User: The target is the endodeoxyribonuclease RusA from Sphingomonadaceae: MMEFSFTVPGVPVGKGRPRFVKATGRAYTPEKTASYESLIAYAASQAMRGAQPINAPIGIKVQAVFPIPASWTKKRKESAVWHTSKPDGDNILKALGDALNGIVWADDSQVARTSIAKVYGDVPGLHVFVEALGV

The starting binder is a nanobody, numbered sequentially rather than by an antibody scheme: DVQLQESGGGSVQAGGSLTLSCTASGLIVSLSVMGWYRQAPGKERELIATITSDGITFYKDSVQGRFIITRDNTGDNTKSTVTLQMNRLKPEDTAVYYCNTFHKKTKRFTWGQGTRVTVSS

Predicted starting complex, target first:
């Protein structure tokens, strides 16, 4: 398997520690992060179809799709492209890396190329493309 | 380690409903992802619904709006029951339905033995 892709449904979640957002009173918990990492692992394992972890340098490309806020005007919704709010892209990559260890690769040090785009879209999800990098 | 018990299969007329149940028991099973698959005769097993420990669901398009997956976990994380409510059943829903869970430690799925659903036209 030289390359494959998989989708993780739901609003993307990033790796993080518990914190409070004072303006809203909301907090993240380790259980929410752990649940999302388990979903990533489930989706990746299904996509691997029983193959062993890749023993090669790896490139990954990630598109994180976030829901367009229902309160936005029709014009704003139509121009919504780039998501520039929490969670941060590096925290999404961290959750992905932790979830895929022992499944897609043995050690995340094998990942030599990464990219992530955060966008708005109608169907929230995490789209992951994985490829073994050639010589 | 993890044990799965499925129930609820049977025969029903088109337009009817059935409820499938799957109980997973084992250490830290309430934190796992659980899924329902089906396999019609002569076809590959297909994923139809999943649910996370905190209730996030996914449905295949062909069952979206007709099937409802729900989950109940124990407080000590050793037992989880997943229910698949199947409404407005069609003859093409006839299949053996399998529950599974994914073991993060062993990197393996555990599968139930399957329960047969037959939908008559």
């Amino acid at each position: 398997m030289m390359e494959f892709s998989f989708t993780v449904p739901g609003v993307p979640v990033g790796k993080g520690r518990p914190r409070f957002v004072k303006a809203t009173g909301r907090a993240y918990t380790p259980e929410k992060t752990a649940s999302y990492e388990s979903l990533i692992a489930y989706a990746a394992s299904q996509a691997m179809r029983g193959a062993q972890p890749i023993n090669a340098p790896i490139g990954i490309k990630v598109q994180a799709v976030f829901p367009i806020p229902a309160s936005w005007t029709k014009k704003r919704k139509e121009s919504a492209v780039w998501h520039t709010s929490k969670p941060d892209g590096d925290n999404i990559l961290k959750a992905l890396g932790d979830a895929l260890n022992g499944i897609v690769w043995a050690d995340d040090s094998q990942v030599a190329r990464t990219s992530i785009a955060k966008v708005y879209g109608d169907v929230p999800g995490l789209h992951v493309f994985v490829e073994a990098l050639g010589v | 380690d993890v044990q799965l018990q499925e129930s609820g299969g049977g025969s029903v007329q088109a337009g009817g409903s059935l409820t499938l149940s799957c109980t997973a028991s084992g250490l830290i099973v309430s934190l796992s992802v659980m899924g329902w698959y089906r396999q019609a005769p002569g076809k590959e097993r297909e994923l139809i619904a999943t649910i996370t420990s905190d209730g996030i669901t996914f449905y295949k398009d062909s069952v979206q709006g007709r099937f409802i997956i729900t989950r109940d976990n124990t407080g000590d994380n050793t037992k989880s029951t997943v229910t698949l409510q199947m409404n407005r059943l069609k003859p093409e829903d006839t299949a053996v339905y399998y529950c599974n869970t994914f073991h993060k430690k062993t990197k393996r799925f555990t599968w139930g033995q399957g329960t047969r659903v037959t939908v008559s036209s």

Which part of the target is involved?

Advisor: The site centres on the target's helical residues from Glu31 to Gln46, with Pro9 on a strand and the loop residues Arg49 and Asn101 to Ile103. Structures and outcomes alike are computed, so a prediction, not an experiment, decides how each variant ranks. Each replacement is made on the best design so far and compared with it.

User: What does proline in place of the binder's Phe109, in CDR3, do?

Advisor: The starting design has no reliable placement on the target, so Phe109 has no known partners. The variant ranks lower and is just as uncertainly placed. Proline removes an aromatic ring and constrains the backbone, either of which might matter.

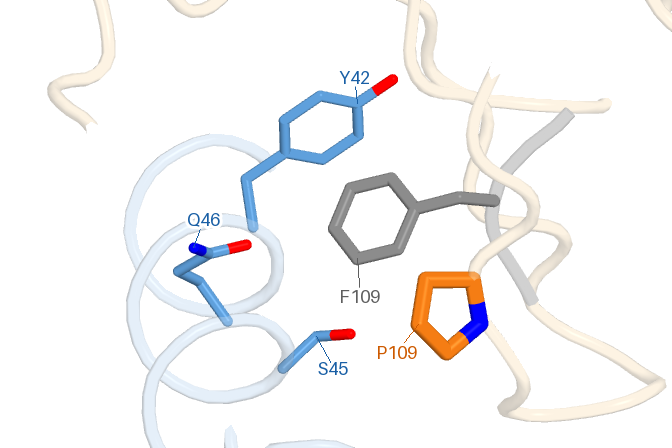
Proline in place of Phe109 near the target's Tyr42, Ser45 and Gln46, with the old side chain gray, the new one orange and target residues blue. Throughout, dashed lines are the polar contacts of just the one model drawn; the description keeps to bonds found in a majority of the models.

User: And leucine in place of Thr52, in CDR2?

Advisor: The threonine's contacts are likewise unknown. This replacement is predicted to be deleterious. A small polar side chain becomes larger and hydrophobic, but without a settled complex, contacts cannot explain the result.

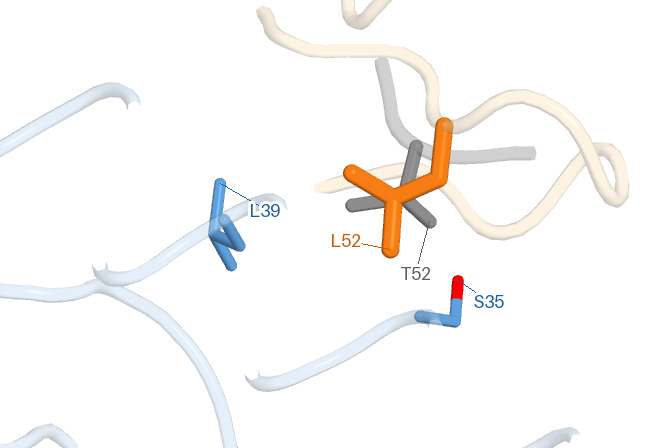
Leucine in place of Thr52, with the target's Ser35 and Leu39.

User: What about tyrosine in place of Phe109?

Advisor: Again there are no dependable contacts to start from. The variant ranks worse. It keeps the ring and adds only a hydroxyl, and the nanobody still finds no definite position.

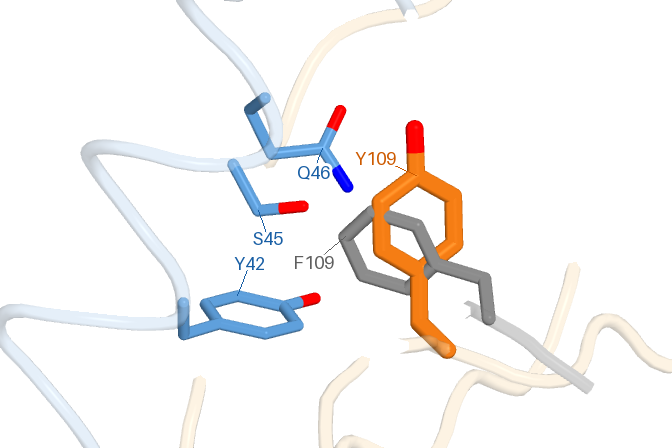
Tyrosine in place of Phe109, with the target's Tyr42, Ser45 and Gln46.

User: How does glutamate in place of Asp54, in CDR2, fare?

Advisor: Asp54 has no established partner at this stage. The variant is expected to be a weaker binder. The same charge now sits on a longer side chain, but the placement remains too uncertain to say why that hurts.

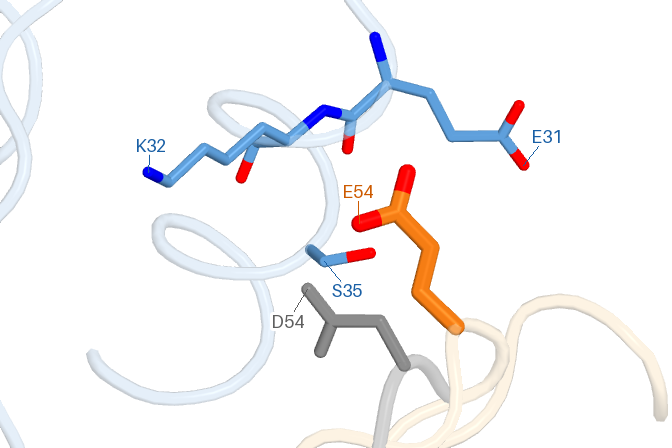
Glutamate in place of Asp54, with the target's Glu31, Lys32 and Ser35.

User: And glutamine in place of Phe58, also in CDR2?

Advisor: What Phe58 touches cannot be assigned either. The variant ranks higher and becomes the best design so far. The nanobody now takes a defined position, with Gln58 against the target's Pro9. Perhaps the bulky ring hindered this approach, whereas a slimmer, polar side chain fits.

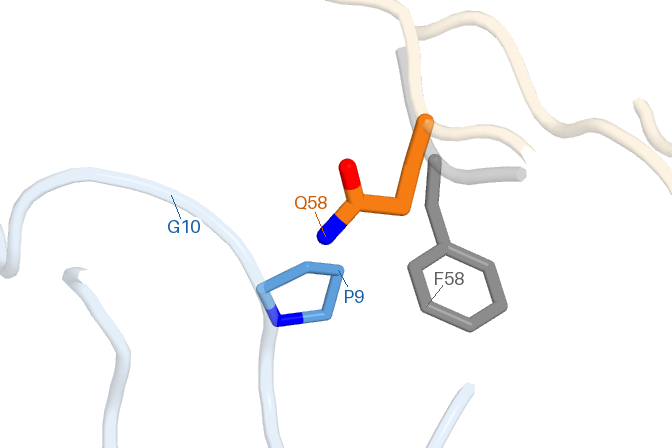
Glutamine in place of Phe58, with the target's Pro9 and Gly10.

User: With Gln58 kept, what does tyrosine in place of Ser30, in CDR1, do?

Advisor: Ser30 makes no consistent contact with the target. The variant ranks lower, and its placement becomes uncertain. No lost contact accounts for this, though a large ring might alter the loop's shape.

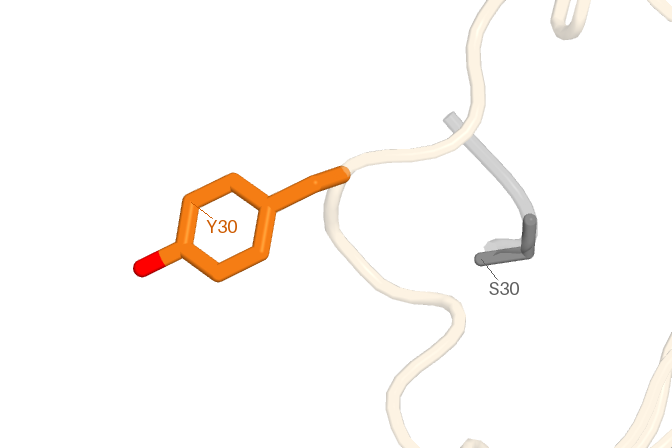
Tyrosine in place of Ser30, overlaid on the earlier design's pose, with no target residue close enough to draw.

User: What about tyrosine in place of Phe109 on this background?

Advisor: Here Phe109 rests against the target's Tyr42, Ser45 and Gln46. The replacement is predicted to be strongly deleterious, and the complex loses its defined arrangement. The hydroxyl may lack room, or be buried without a hydrogen-bond partner.

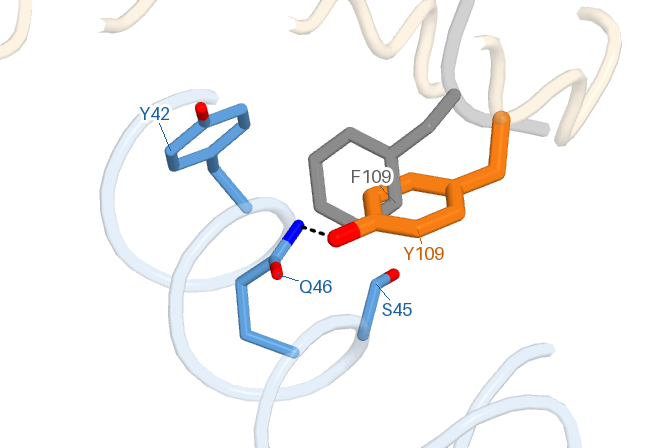
Tyrosine in place of Phe109 in the Gln58 design, with the target's Tyr42, Ser45 and Gln46.

User: And asparagine in place of Gln58?

Advisor: Gln58 lies against the target's Pro9. This variant ranks better, so Asn58 is carried forward. It touches the same proline, and the contacts alone don't explain the gain. Together with the phenylalanine result, it suggests that a compact polar side chain suits this spot.

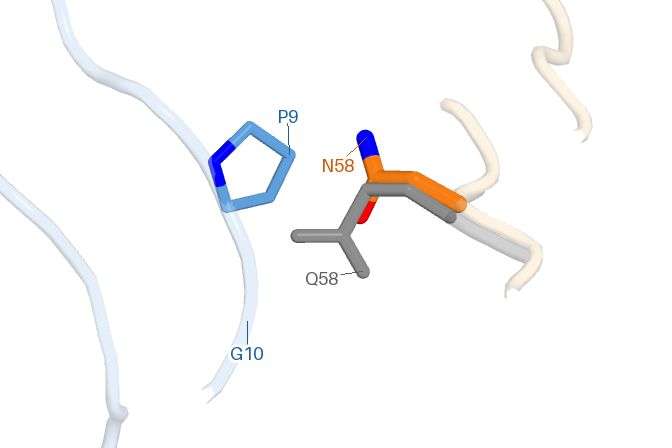
Asparagine in place of Gln58, with the target's Pro9 and Gly10.

User: What happens with phenylalanine in place of Lys107, in CDR3?

Advisor: Lys107 touches the target's loop at Gly102 and Ile103. The variant is expected to be a much weaker binder, with no trustworthy placement. Lysine can lay its flexible carbon chain along a surface while keeping its charge in water, which a rigid ring probably cannot mimic.

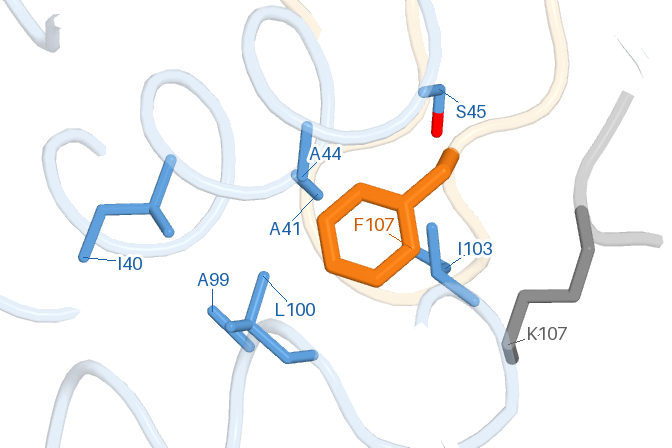
Phenylalanine in place of Lys107, overlaid on the earlier design's pose, with target residues including Ala41, Ala44, Leu100 and Ile103.

User: And valine in place of Phe109?

Advisor: The ring still spans the target's Tyr42, Ser45 and Gln46. With valine the design ranks far lower and no longer settles on the target. Although hydrophobic, valine is probably too short to cover that stretch of helix.

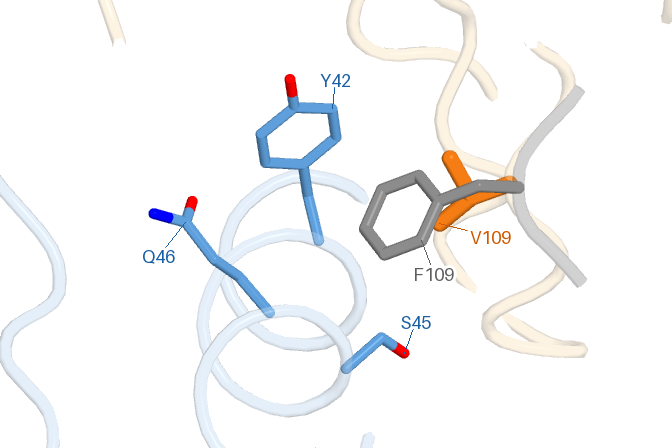
Valine in place of Phe109, overlaid on the earlier design's pose, with the target's Tyr42, Ser45 and Gln46.

User: How about isoleucine in place of Val33, in CDR1?

Advisor: Val33 nestles among the target's Ser38, Leu39 and Tyr42. The variant ranks far worse, and its position becomes unreliable. Isoleucine adds just one carbon, so the likely reading is that valine already fills the available space.

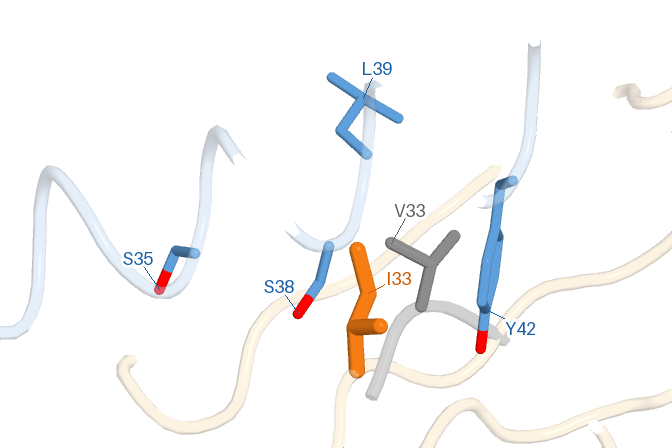
Isoleucine in place of Val33, with the target's Ser35, Ser38, Leu39 and Tyr42.

User: What does proline in place of the binder's Phe102, in CDR3, do?

Advisor: Phe102 contacts the target's Ala41, Tyr42, Ser45 and Ile103. The replacement is predicted to be highly deleterious, leaving no well-defined complex. Proline has little reach and lacks a backbone NH, so it may both empty this patch and distort the loop.

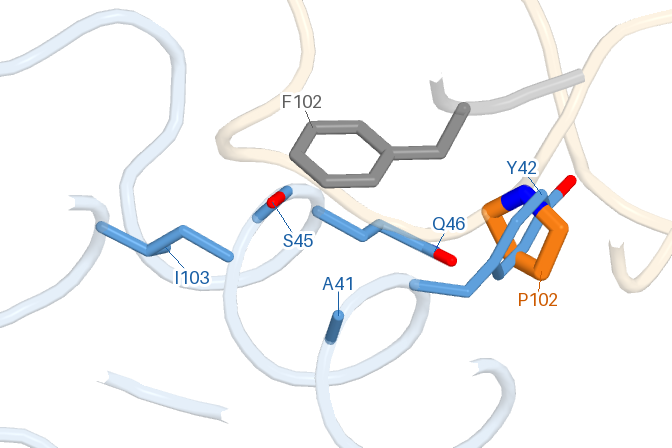
Proline in place of Phe102, overlaid on the earlier design's pose, with the target's Ala41, Tyr42, Ser45, Gln46 and Ile103.

User: And leucine in place of Phe102?

Advisor: It replaces the same ring, lying between the target's helix and Ile103. This variant is expected to be a stronger binder and becomes the best design so far. Leu102 keeps the contacts with Ala41, Tyr42 and Ser45 but not Ile103. Elsewhere, the binder's Leu47 gains contact with the target's Tyr42, while the binder's Tyr37 loses its hydrogen bond to the target's Gln46. Leucine plausibly covers the helix well enough while letting the nanobody seat itself more comfortably.

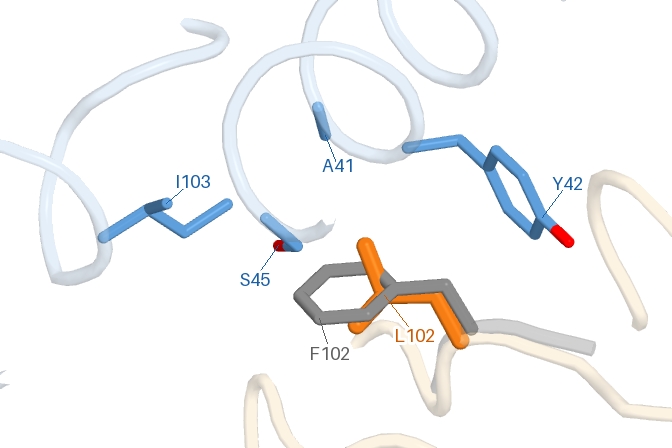
Leucine in place of Phe102, with the target's Ala41, Tyr42, Ser45 and Ile103.

User: With Asn58 and Leu102 kept, what about glutamine in place of Thr50, in CDR2?

Advisor: Thr50 sits against the target's Tyr42. The variant ranks much lower and has no dependable placement. Several binder residues surround that tyrosine, and a longer polar side chain probably crowds them.

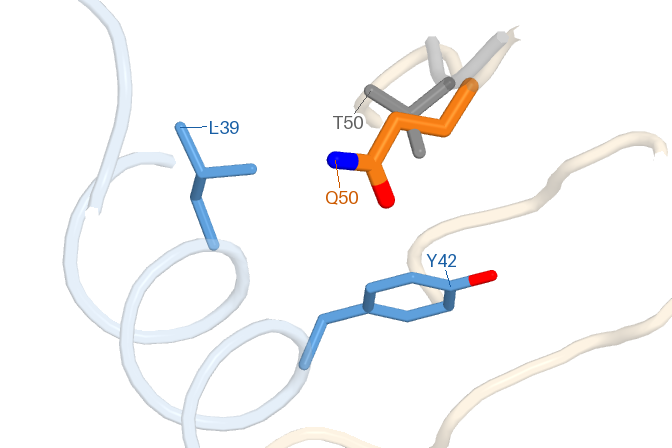
Glutamine in place of Thr50, overlaid on the earlier design's pose, with the target's Leu39 and Tyr42.

User: And isoleucine in place of Phe109?

Advisor: Phe109 continues to cover the target's Tyr42, Ser45 and Gln46. This design ranks far worse. Ile109 reaches Tyr42 and Ser45 but not Gln46, and the nanobody shifts. The binder's Leu47 also loses the target's Gln46, and its Leu102 loses Ser45. Given the proline, tyrosine and valine results, the position seems to need phenylalanine's flat, nonpolar shape.

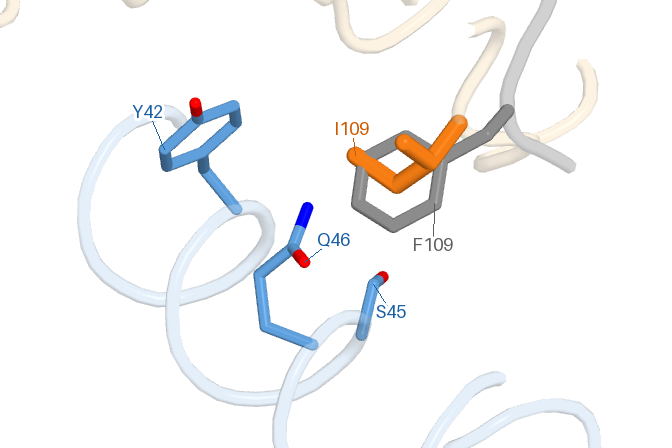
Isoleucine in place of Phe109, with the target's Tyr42, Ser45 and Gln46.

User: What does leucine in place of Thr52 do on this background?

Advisor: Thr52 now touches the target's Leu39. The replacement is predicted to be deleterious, as it is in the starting design. Leu52 touches Leu39 too, so no new partner is gained, and the extra bulk may simply fit less well.

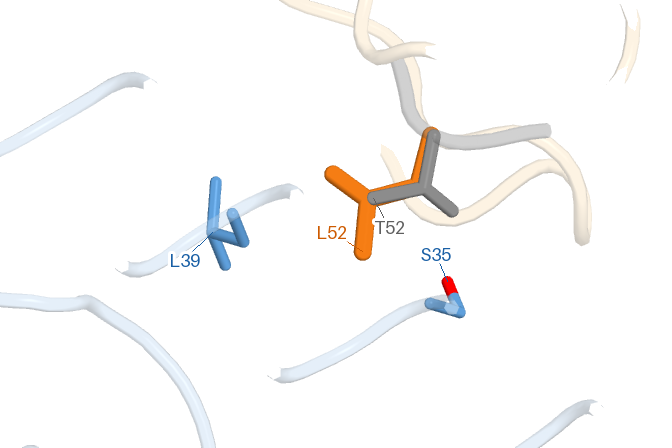
Leucine in place of Thr52 in the Asn58 and Leu102 design, with the target's Ser35 and Leu39.

User: How about glutamate in place of Lys105, in CDR3?

Advisor: Lys105 has no lasting contact with the target. The change is predicted to be neutral and is not kept. Glu105 has no steady partner either, which probably explains why reversing the charge matters so little.

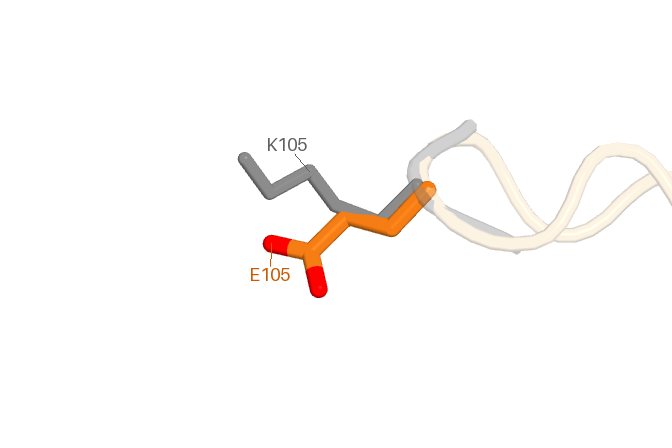
Glutamate in place of Lys105, with no target residue close enough to draw.

User: And aspartate in place of Ser53, in CDR2?

Advisor: Ser53 only grazes the target's Ser35. The variant ranks lower. Asp53 forms a hydrogen bond to Ser35, and the binder's Tyr37 regains its bond to the target's Gln46, but the salt bridge between the binder's Glu44 and the target's Arg49 is lost. That loss may outweigh the gains. Added negative charge could also be unwelcome, since the binder's Asp54 already lies near the target's Glu31.

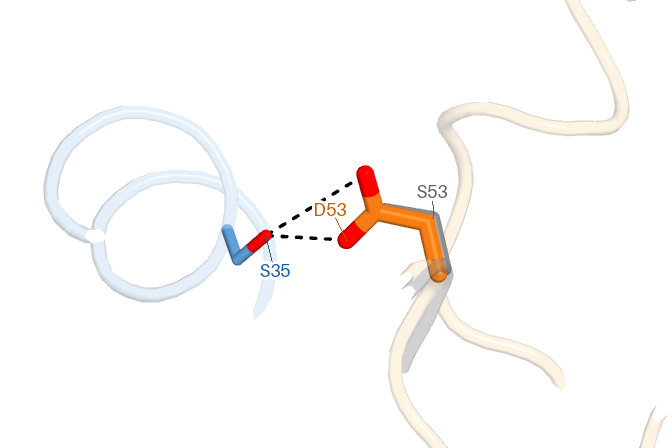
Aspartate in place of Ser53, with the target's Ser35.

User: Which design is best overall?

Advisor: It has asparagine in place of Phe58 and leucine in place of Phe102. It ranks far higher than the start, though its predicted interface is only moderately certain.

Its sequence is: DVQLQESGGGSVQAGGSLTLSCTASGLIVSLSVMGWYRQAPGKERELIATITSDGITNYKDSVQGRFIITRDNTGDNTKSTVTLQMNRLKPEDTAVYYCNTLHKKTKRFTWGQGTRVTVSS

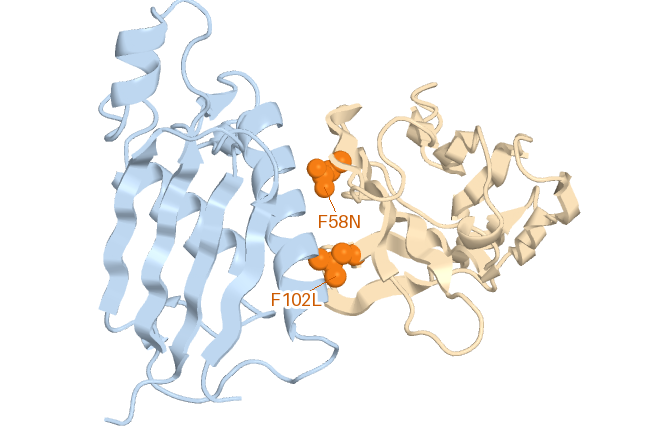
The whole final complex, with the target pale blue, the binder pale orange and the side chains that differ from the start as orange spheres.

User: So what does this target want from a binder?

Advisor: The predictions favor a close fit around the target's Tyr42, which meets the binder's Val33, Leu47, Thr50, Leu102 and Phe109 and hydrogen-bonds with its Asn100. On the binder, they favor phenylalanine at 109, medium-sized hydrophobic leucine at 102, small branched side chains at 33, 50 and 52, compact polar asparagine at 58 against the target's Pro9, and flexible lysine at 107 against the target's Ile103.

At the edges, the binder's Glu44 pairs with the target's Arg49, and its Asp54 hydrogen-bonds to the target's Ser35. Like Leu47 and Asn100, Glu44 is never varied, so its importance is inferred from contacts.

The predictions argue against extra bulk at binder positions 30, 33, 50 and 52, aromatic rings at 58 and 107, proline at 102 or 109, aspartate at 53 and, on the starting design, glutamate at 54. Even conservative replacements at 33 and 109 are costly, and an added hydrogen bond does not guarantee a higher rank.